# A helical minibinder against a DUF937 domain-containing protein

## The target surface

The binder covers a helical stretch near the N-terminus of its target, a DUF937 domain-containing protein from Acidocella. Leucines and phenylalanines form a hydrophobic stripe there, with a glutamate at its edge and glutamines at one end.

The target sequence is: MSLFGNLSGLFTEFQSLQSNQLAGPLMNELSQHGIDGVDGLVDRFAQTGFGEHVGSWIGNGQNLPLDQDSIQRVLGQPVLQGLADKYGLDTSQVSAMLAQHLPGIIDHLTPGGQTPNGQTAADVQG

The 78-residue starting design is: SNMTIEEVIELLEFMIREVIIMIRNNAREYRIAKALGEAGSEEAAREARKLARYIRQDIRLLRKLRRALREARRIAAQ

Predicted structure:
């Protein structure tokens, strides 16, 4: 078995497993900060000027990457601090975790290219 | 894409640490959901079954990662 060929497959499996398993717990924690479900999160991205990003994660194309500064602009410091306090992390660690996993989490929660309330990439990208 | 064997080892060790954390968190949540499901919560019972599935997935991946790490260390020792 080729170690290097197998490593890429292992990393892909790891990322998919992480994203799929983080979705529920993360959305539950966000609901305590007024972000209700994936629809609430999608609305937050659209309202803060990141509709193109969240649309790419709902849609069929490649997911646009997100950085930590963008997370801070989308969610705001009070949300990030609340999450940091909940998990015993600092806000930089929370922002990094969200930047890494949110695209996959939203993709996982929007099968068929729609949120539970029917929002699509077209709806949020304008 | 052109990783050294040392970089491969570091990535495998990182993934193993992360998967162990996932198992611990899922097991903690599983115990809570299992108890609530036995107390009558249908939603908690569904959650417990989901978490059990997650733990099985995590353990399967952990085994693959540990096997890959042993091979990587063998290569690095040559």
């Amino acid at each position: 078995m080729s170690l290097f060929g197998n490593l890429s497959g292992l990393f892909t499996e790891f990322q998919s497993l992480q994203s799929n398993q983080l979705a529920g717990p993360l959305m539950n924690e966000l609901s305590q900060h007024g972000i209700d479900g994936v629809d609430g999160l999608v609305d937050r991205f659209a309202q803060t000027g990141f509709g193109e990003h969240v649309g790419s994660w709902i849609g069929n194309g490649q997911n646009l990457p997100l950085d930590q500064d963008s997370i801070q602009r989308v969610l705001g410091q009070p949300v990030l601090q609340g999450l940091a306090d909940k998990y015993g992390l600092d806000t930089s660690q929370v922002s990094a975790m969200l930047a890494q996993h949110l695209p996959g989490i939203i993709d996982h929660l929007t099968p068929g290219g729609q949120t539970p309330n029917g929002q699509t990439a077209a709806d949020v990208q304008g | 894409s052109n990783m050294t064997i040392e970089e491969v080892i570091e990535l495998l060790e990182f993934m193993i640490r992360e998967v162990i954390i996932m198992i611990r968190n899922n097991a903690r949540e599983y115990r809570i959901a299992k108890a609530l499901g036995e107390a009558g919560s249908e939603e908690a019972a569904r959650e417990a079954r989901k978490l059990a599935r997650y733990i099985r997935q995590d353990i399967r991946l952990l085994r693959k990662l540990r096997r890959a790490l042993r091979e990587a260390r063998r290569i690095a020792a040559q």

All structures are computed, and every effect on binding described here comes from calculation rather than experiment.

Initially, the binder's first helix lies along target Phe4, Leu7, Phe11 and Phe14 and continues towards Gln18 and Gln21. Its second helix covers target Leu10, Glu13 and Leu17 and also reaches Gln21. Each mutant is made from, and compared with, the working design, meaning the best so far. All edits refer to the binder.

## The two helices and their polar contacts

The first mutant combines p.Asn25Met, p.Tyr54Asn and p.Gln57Glu, and the modelled interface improves. In the first helix, Asn25 has no lasting partner, whereas methionine reaches target Tyr87, Leu89 and Met97, a patch suited to a flexible nonpolar chain. In the second helix, Asn54 keeps the tyrosine's contact with target Gln21 and adds a hydrogen bond involving the backbone. Glu57 gives up the glutamine's bond to that residue and only grazes target Leu17. Meanwhile, binder Glu18 switches its hydrogen bond from target Gln18 to His101. The added hydrophobic contact is a plausible source of the gain, but no edit is isolated. All three enter the working design.

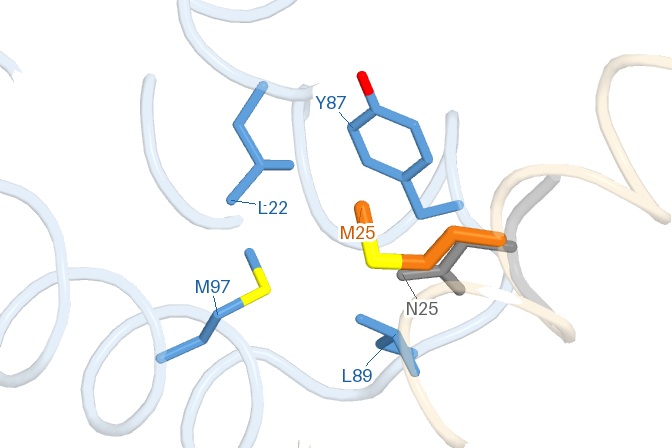
The p.Asn25Met site near target Tyr87, Leu89 and Met97, with the old binder laid onto the new pose, the old side chain gray, the new one orange and target residues blue. Here and below, any dashes link polar atoms that lie close in one sampled model; the text follows the consensus of the predictions, so the two can differ.

Reversing a charge in the first helix with p.Glu18Lys is expected to hurt. Lysine still touches target Phe14 but loses the glutamate's contact and hydrogen bond with His101. Binder Arg28 and Glu29 also let go of the target around Asp85 and Lys86. A carboxylate can accept a hydrogen bond from histidine and a charged lysine cannot, which may explain the decline. Glu18 stays.

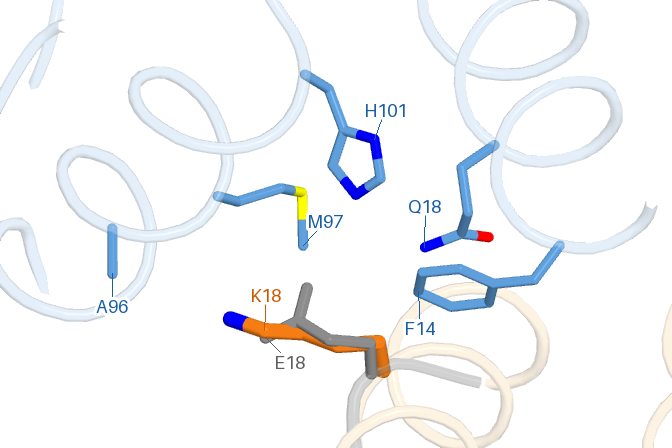
The p.Glu18Lys site with target Phe14, Gln18, Met97 and His101.

With p.Leu61Glu, p.Leu65Phe and p.Ala68Gly together in the second helix, the modelled interface deteriorates. Leu61 lies against target Glu13, Phe14 and Leu17, and its replacement loses Phe14 while bringing a negative charge close to Glu13. Phe65 adds target Phe14 to the leucine's contact with Leu10, and Gly68 retains only a faint touch on target Leu3. The pose shifts, and binder Glu18 loses target His101. Charge repulsion and glycine's poor helix propensity are both possible causes, and the set is dropped.

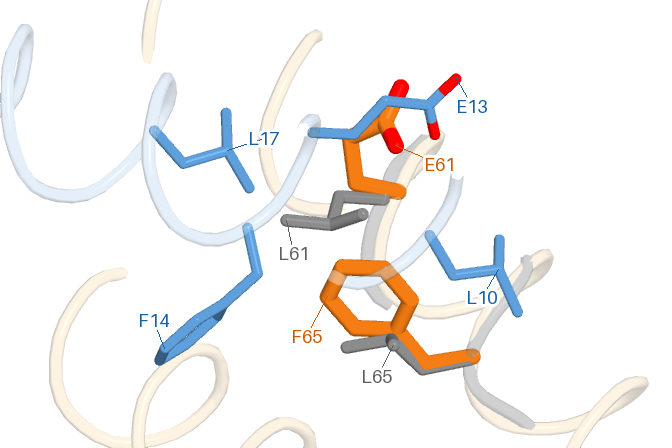
The p.Leu61Glu and p.Leu65Phe sites with target Leu10, Glu13, Phe14 and Leu17, the old binder laid onto the new pose.

## Along the first helix

The single edit p.Ala33Ser is expected to help. Neither alanine nor serine makes a persistent contact with the target, so the local contacts do not explain the gain. Elsewhere, binder Ile21 settles against target Leu89 and Met97, while binder Glu18 and Arg28 lose close contact with target His101 and Gly88, respectively. The effect may be indirect. Ser33 is carried forward.

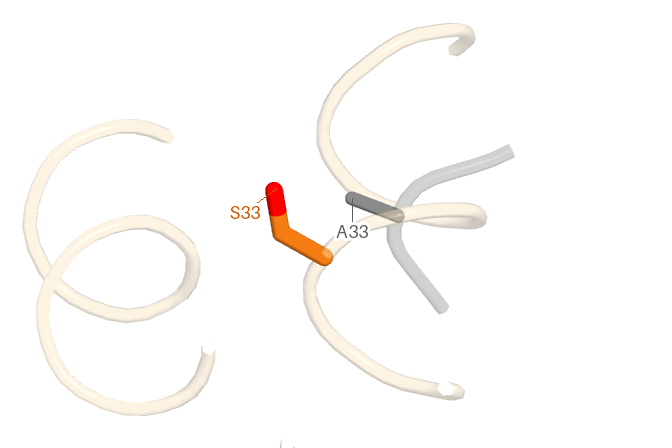
The p.Ala33Ser site, with no target residue near enough to draw.

Under p.Met25Trp, the modelled interface deteriorates sharply. Methionine at this stage rests on target Tyr87, whereas tryptophan hydrogen-bonds to that residue and also touches target Leu22, Pro25, Leu83 and Met97. A wider set of contacts is therefore no guarantee of a better design. The rigid indole may be harder to accommodate than a flexible chain, though the contacts alone do not show why. Met25 remains.

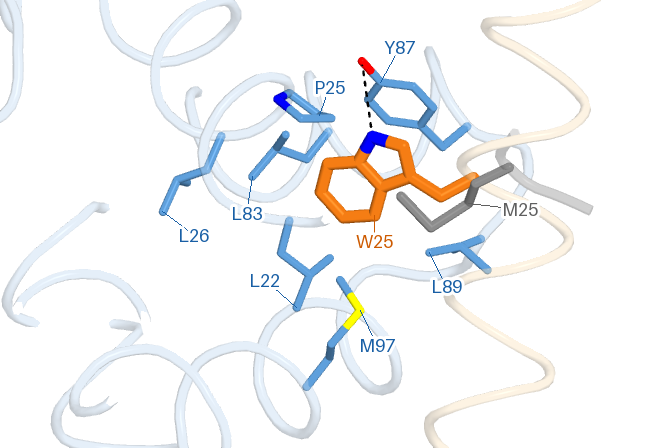
The p.Met25Trp site among target Leu22, Pro25, Leu83, Tyr87 and Met97.

Adding a hydroxyl through p.Phe14Tyr improves the modelled interface. The binder's ring stays against target Phe14 but loses its contact with Gln100. Binder Glu18 regains a hydrogen bond to target Gln18, and binder Glu57 comes to rest on target Leu17. The hydroxyl has no evident bonding partner, so the benefit may lie in these neighbouring adjustments. Tyr14 joins the working design.

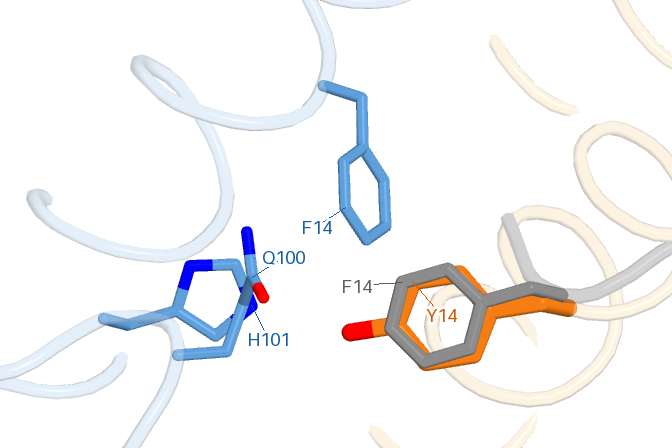
The p.Phe14Tyr site beside target Phe14, Gln100 and His101.

## The connecting loop and the second helix

In the loop between the helices, p.Ser41Asp leaves the modelled interface essentially unchanged. Neither residue engages the target, so the new charge presumably faces solvent. Ser41 is retained.

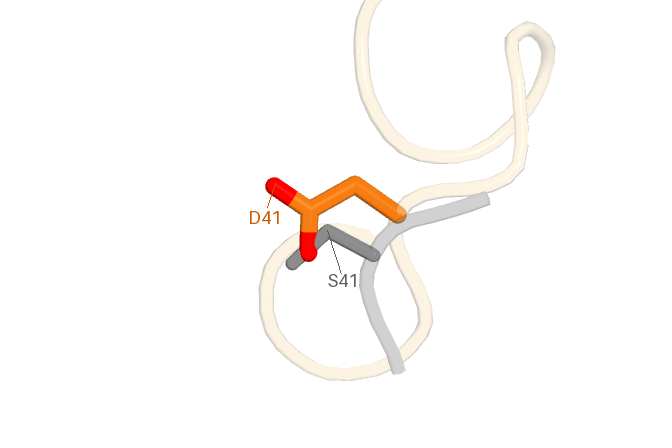
The p.Ser41Asp site, which has no target residue within drawing range.

The edit p.Ile59Phe is expected to make little difference. Although it sits in the second helix, this position has no stable target contact with either the branched chain or the aromatic ring. The working design keeps isoleucine.

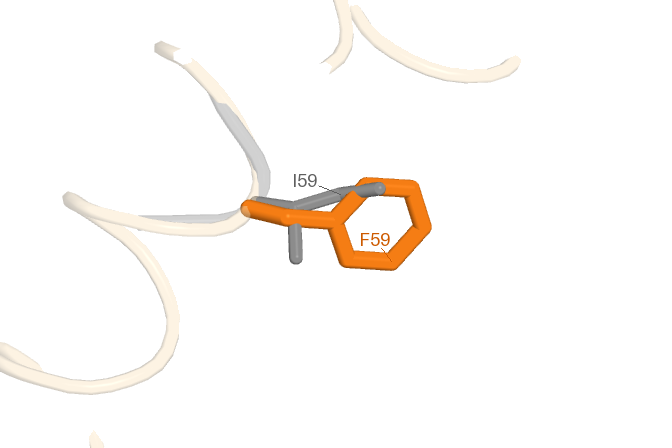
The p.Ile59Phe site, with no target residue close enough to appear.

Restoring the starting residue with p.Glu57Gln has no appreciable effect on the modelled interface. Acid and amide, which are similar in shape, both lean on target Leu17. The charge seems unimportant here, which suggests that the first mutant owes its gain more to its other edits. Glu57 stays.

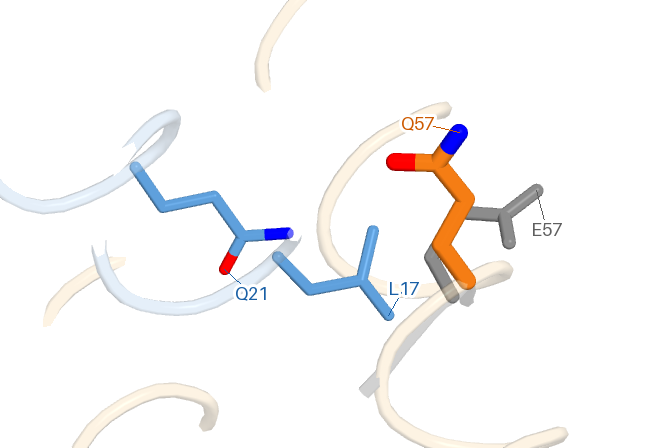
The p.Glu57Gln site next to target Leu17 and Gln21.

For p.Leu61Phe, the modelled interface holds about level. The ring preserves the leucine's contacts with target Glu13, Phe14 and Leu17 and extends to Leu10, while binder Glu57 loses target Leu17. This largely nonpolar site appears to accept either hydrophobic shape, and Leu61 is kept.

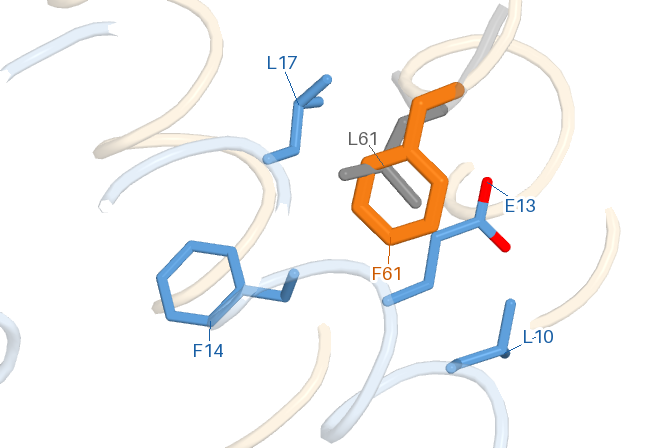
The p.Leu61Phe site against target Leu10, Glu13, Phe14 and Leu17.

## The hydrophobic stripe and its margins

A mutant carrying p.Glu18Phe, p.Met25Ile and p.Ala68Val is expected to hurt substantially. Phe18 keeps contact with target Phe14 and Met97 and adds Ala96, but forfeits the glutamate's hydrogen bonds to Gln18 and His101. Ile25 touches target Pro25 as well as Tyr87, and Val68 turns a faint approach to target Leu3 and Leu10 into firm contact. Binder Tyr14 gains a bond to target Gln100, while binder Ile21 loses target Met97. Losing the Glu18 bonds would fit the lysine result, although the edits cannot be separated. None is adopted.

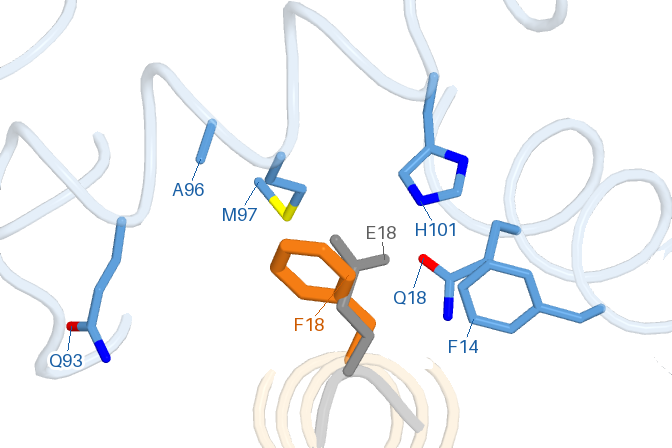
The p.Glu18Phe site with target Phe14, Gln18, Ala96, Met97 and His101.

Enlarging a first-helix side chain with p.Leu12Trp is expected neither to help nor to hurt. Tryptophan maintains the contact with target Leu7 and reaches Leu10, and binder Glu18 draws closer to target His101. There appears to be room for bulk here but no reward for it, so Leu12 remains.

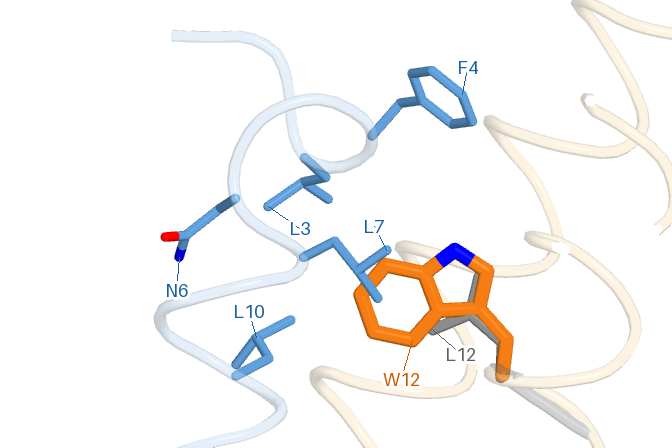
The p.Leu12Trp site near target Leu3, Leu7 and Leu10.

When p.Met3Leu, p.Met15Ala and p.Glu18Ile are combined, the modelled interface deteriorates markedly. Position 3, in the N-terminal loop, only brushes the target with either residue. Met15 spans target Phe11 and Phe14, but the short alanine reaches only Phe14. Ile18 touches target Phe14, Gln18 and Met97 without the glutamate's hydrogen bonds. Despite some new contacts, including a bond from binder Tyr14 to target His101, binder Leu11, Ile21 and Glu57 each lose a hydrophobic partner. The edits at 15 and 18 are both plausible causes, and the mutant is set aside.

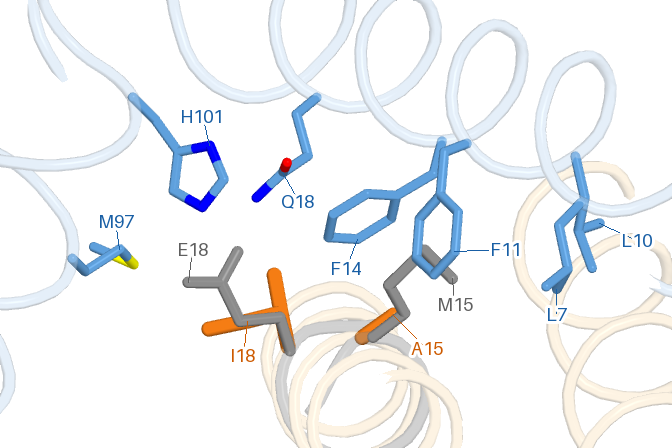
The p.Met15Ala and p.Glu18Ile sites with target Phe11, Phe14, Gln18, Met97 and His101.

The modelled interface is much the same after p.Val8Ala. Valine, early in the first helix, sits against target Phe4 and Leu7, which alanine scarcely reaches. This end of the stripe apparently tolerates a looser fit. The working design keeps Val8.

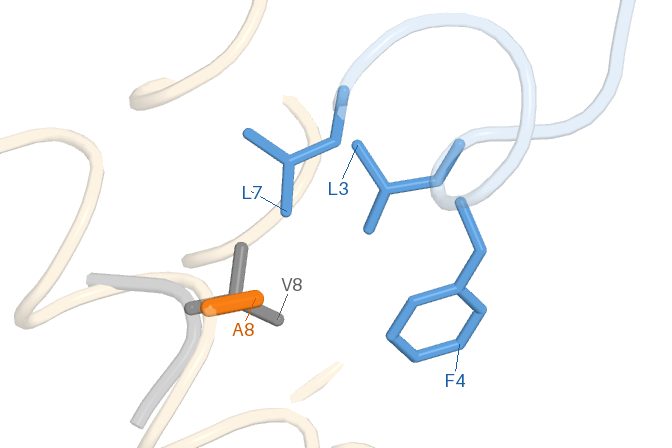
The p.Val8Ala site facing target Leu3, Phe4 and Leu7.

Together, p.Tyr14Ile, p.Met15Val and p.Ile21Met are expected to hurt considerably. Ile14 loses the tyrosine's contact with target Phe14 and finds no replacement. Val15 still touches target Phe11 and Phe14, but Met21 only skims target Met97, where isoleucine meets both Leu89 and Met97. Binder Glu18 also loses its bonds to target Gln18. Two adjacent β-branched residues may fit poorly in this helix, yet no single edit can be blamed. All are discarded.

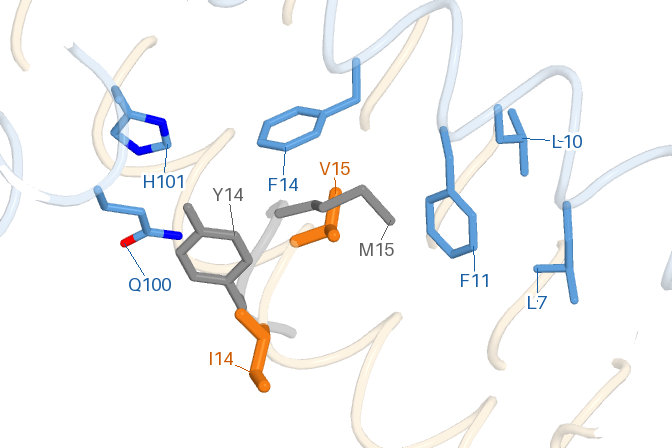
The p.Tyr14Ile and p.Met15Val sites with target Phe11, Phe14, Gln100 and His101.

No real change in the modelled interface follows p.Leu12Met. Methionine covers target Leu7 as leucine does, consistent with a site that accepts varied hydrophobic side chains. Leucine is retained.

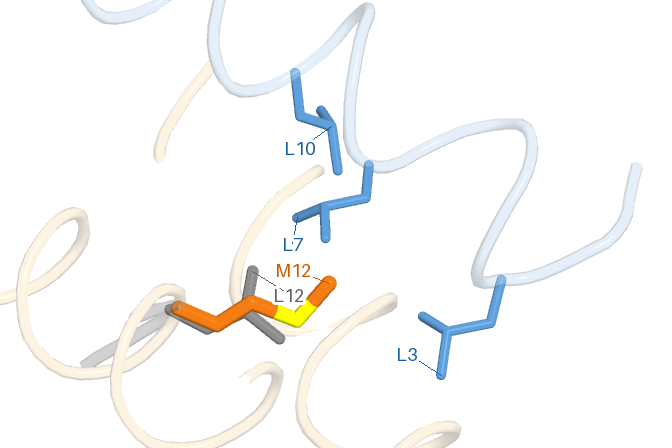
The p.Leu12Met site alongside target Leu3, Leu7 and Leu10.

With p.Tyr14His, the expected effect is roughly neutral. The smaller, more polar ring leaves target Phe14 and hydrogen-bonds to Gln100. One interaction may compensate for the other, so ring-to-ring contact does not seem essential at this position. Tyr14 stays.

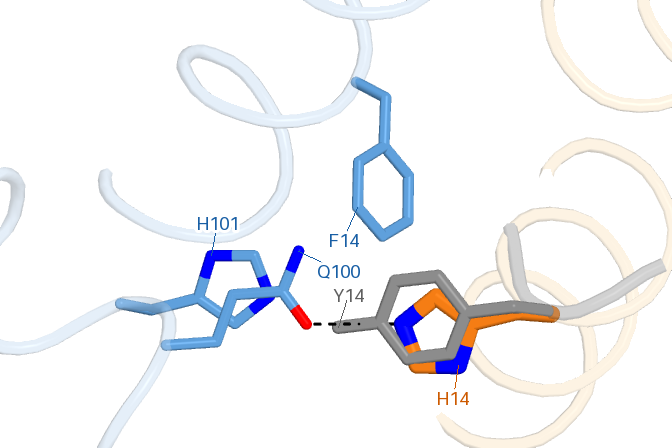
The p.Tyr14His site with target Phe14, Gln100 and His101.

The edit p.Met15Leu causes a large deterioration in the modelled interface. Leucine touches target Phe11 and Phe14 just as methionine does, but the neighbouring contacts change. Binder Leu11 loses target Phe11, binder Tyr14 loses target Phe14, and binder Glu18 loses its backbone-mediated bond to target Gln18. New contacts farther along the helix, at binder Met25, Arg28 and Glu29, do not compensate. Methionine's long, unbranched chain may let the helix seat against the target's rings in a way that shorter or branched residues cannot. That reading also fits the mutants containing alanine and valine here. Met15 is kept.

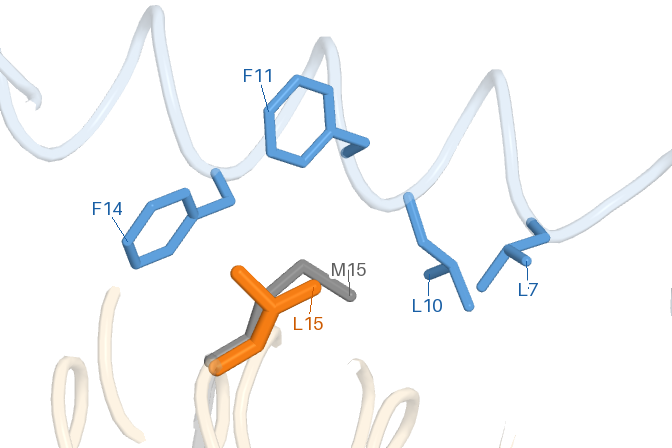
The p.Met15Leu site against target Leu7, Leu10, Phe11 and Phe14.

## The complete interface

The best design carries p.Phe14Tyr, p.Asn25Met, p.Ala33Ser, p.Tyr54Asn and p.Gln57Glu. Its modelled interface is far better than that of the starting design and is predicted with confidence.

Its sequence is: SNMTIEEVIELLEYMIREVIIMIRMNAREYRISKALGEAGSEEAAREARKLARNIREDIRLLRKLRRALREARRIAAQ

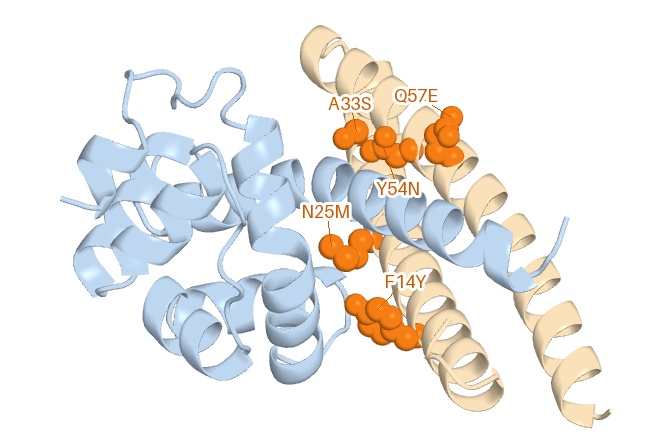
The whole final complex, with the target pale blue, the binder pale orange and side chains that differ from the start shown as orange spheres.

The predictions favor a binder that covers the target's hydrophobic stripe while satisfying the polar groups beside it. At the centre, they favor flexible methionine at binder position 15 against target Phe11 and Phe14, and glutamate at 18 to hydrogen-bond with target Gln18 and His101. Tyrosine or histidine suits position 14. Binder Ile21 and Met25 extend the nonpolar contact to target Leu89, Met97 and Tyr87, while binder Asn26, Asn54 and Asp58 supply hydrogen bonds to target Gln21. On the second helix, leucine or phenylalanine suits position 61, with binder Lys64 forming a salt bridge to target Glu13. Binder positions 8, 12, 41, 57 and 59 tolerate the substitutions tried, and serine is preferred at 33 for no clear structural reason.

The predictions argue most directly against leucine at binder position 15, lysine at 18 and tryptophan at 25. Less certainly, because the evidence comes from combined edits, they also disfavor small residues at 15, hydrophobic residues at 18 and an acid at 61 beside target Glu13.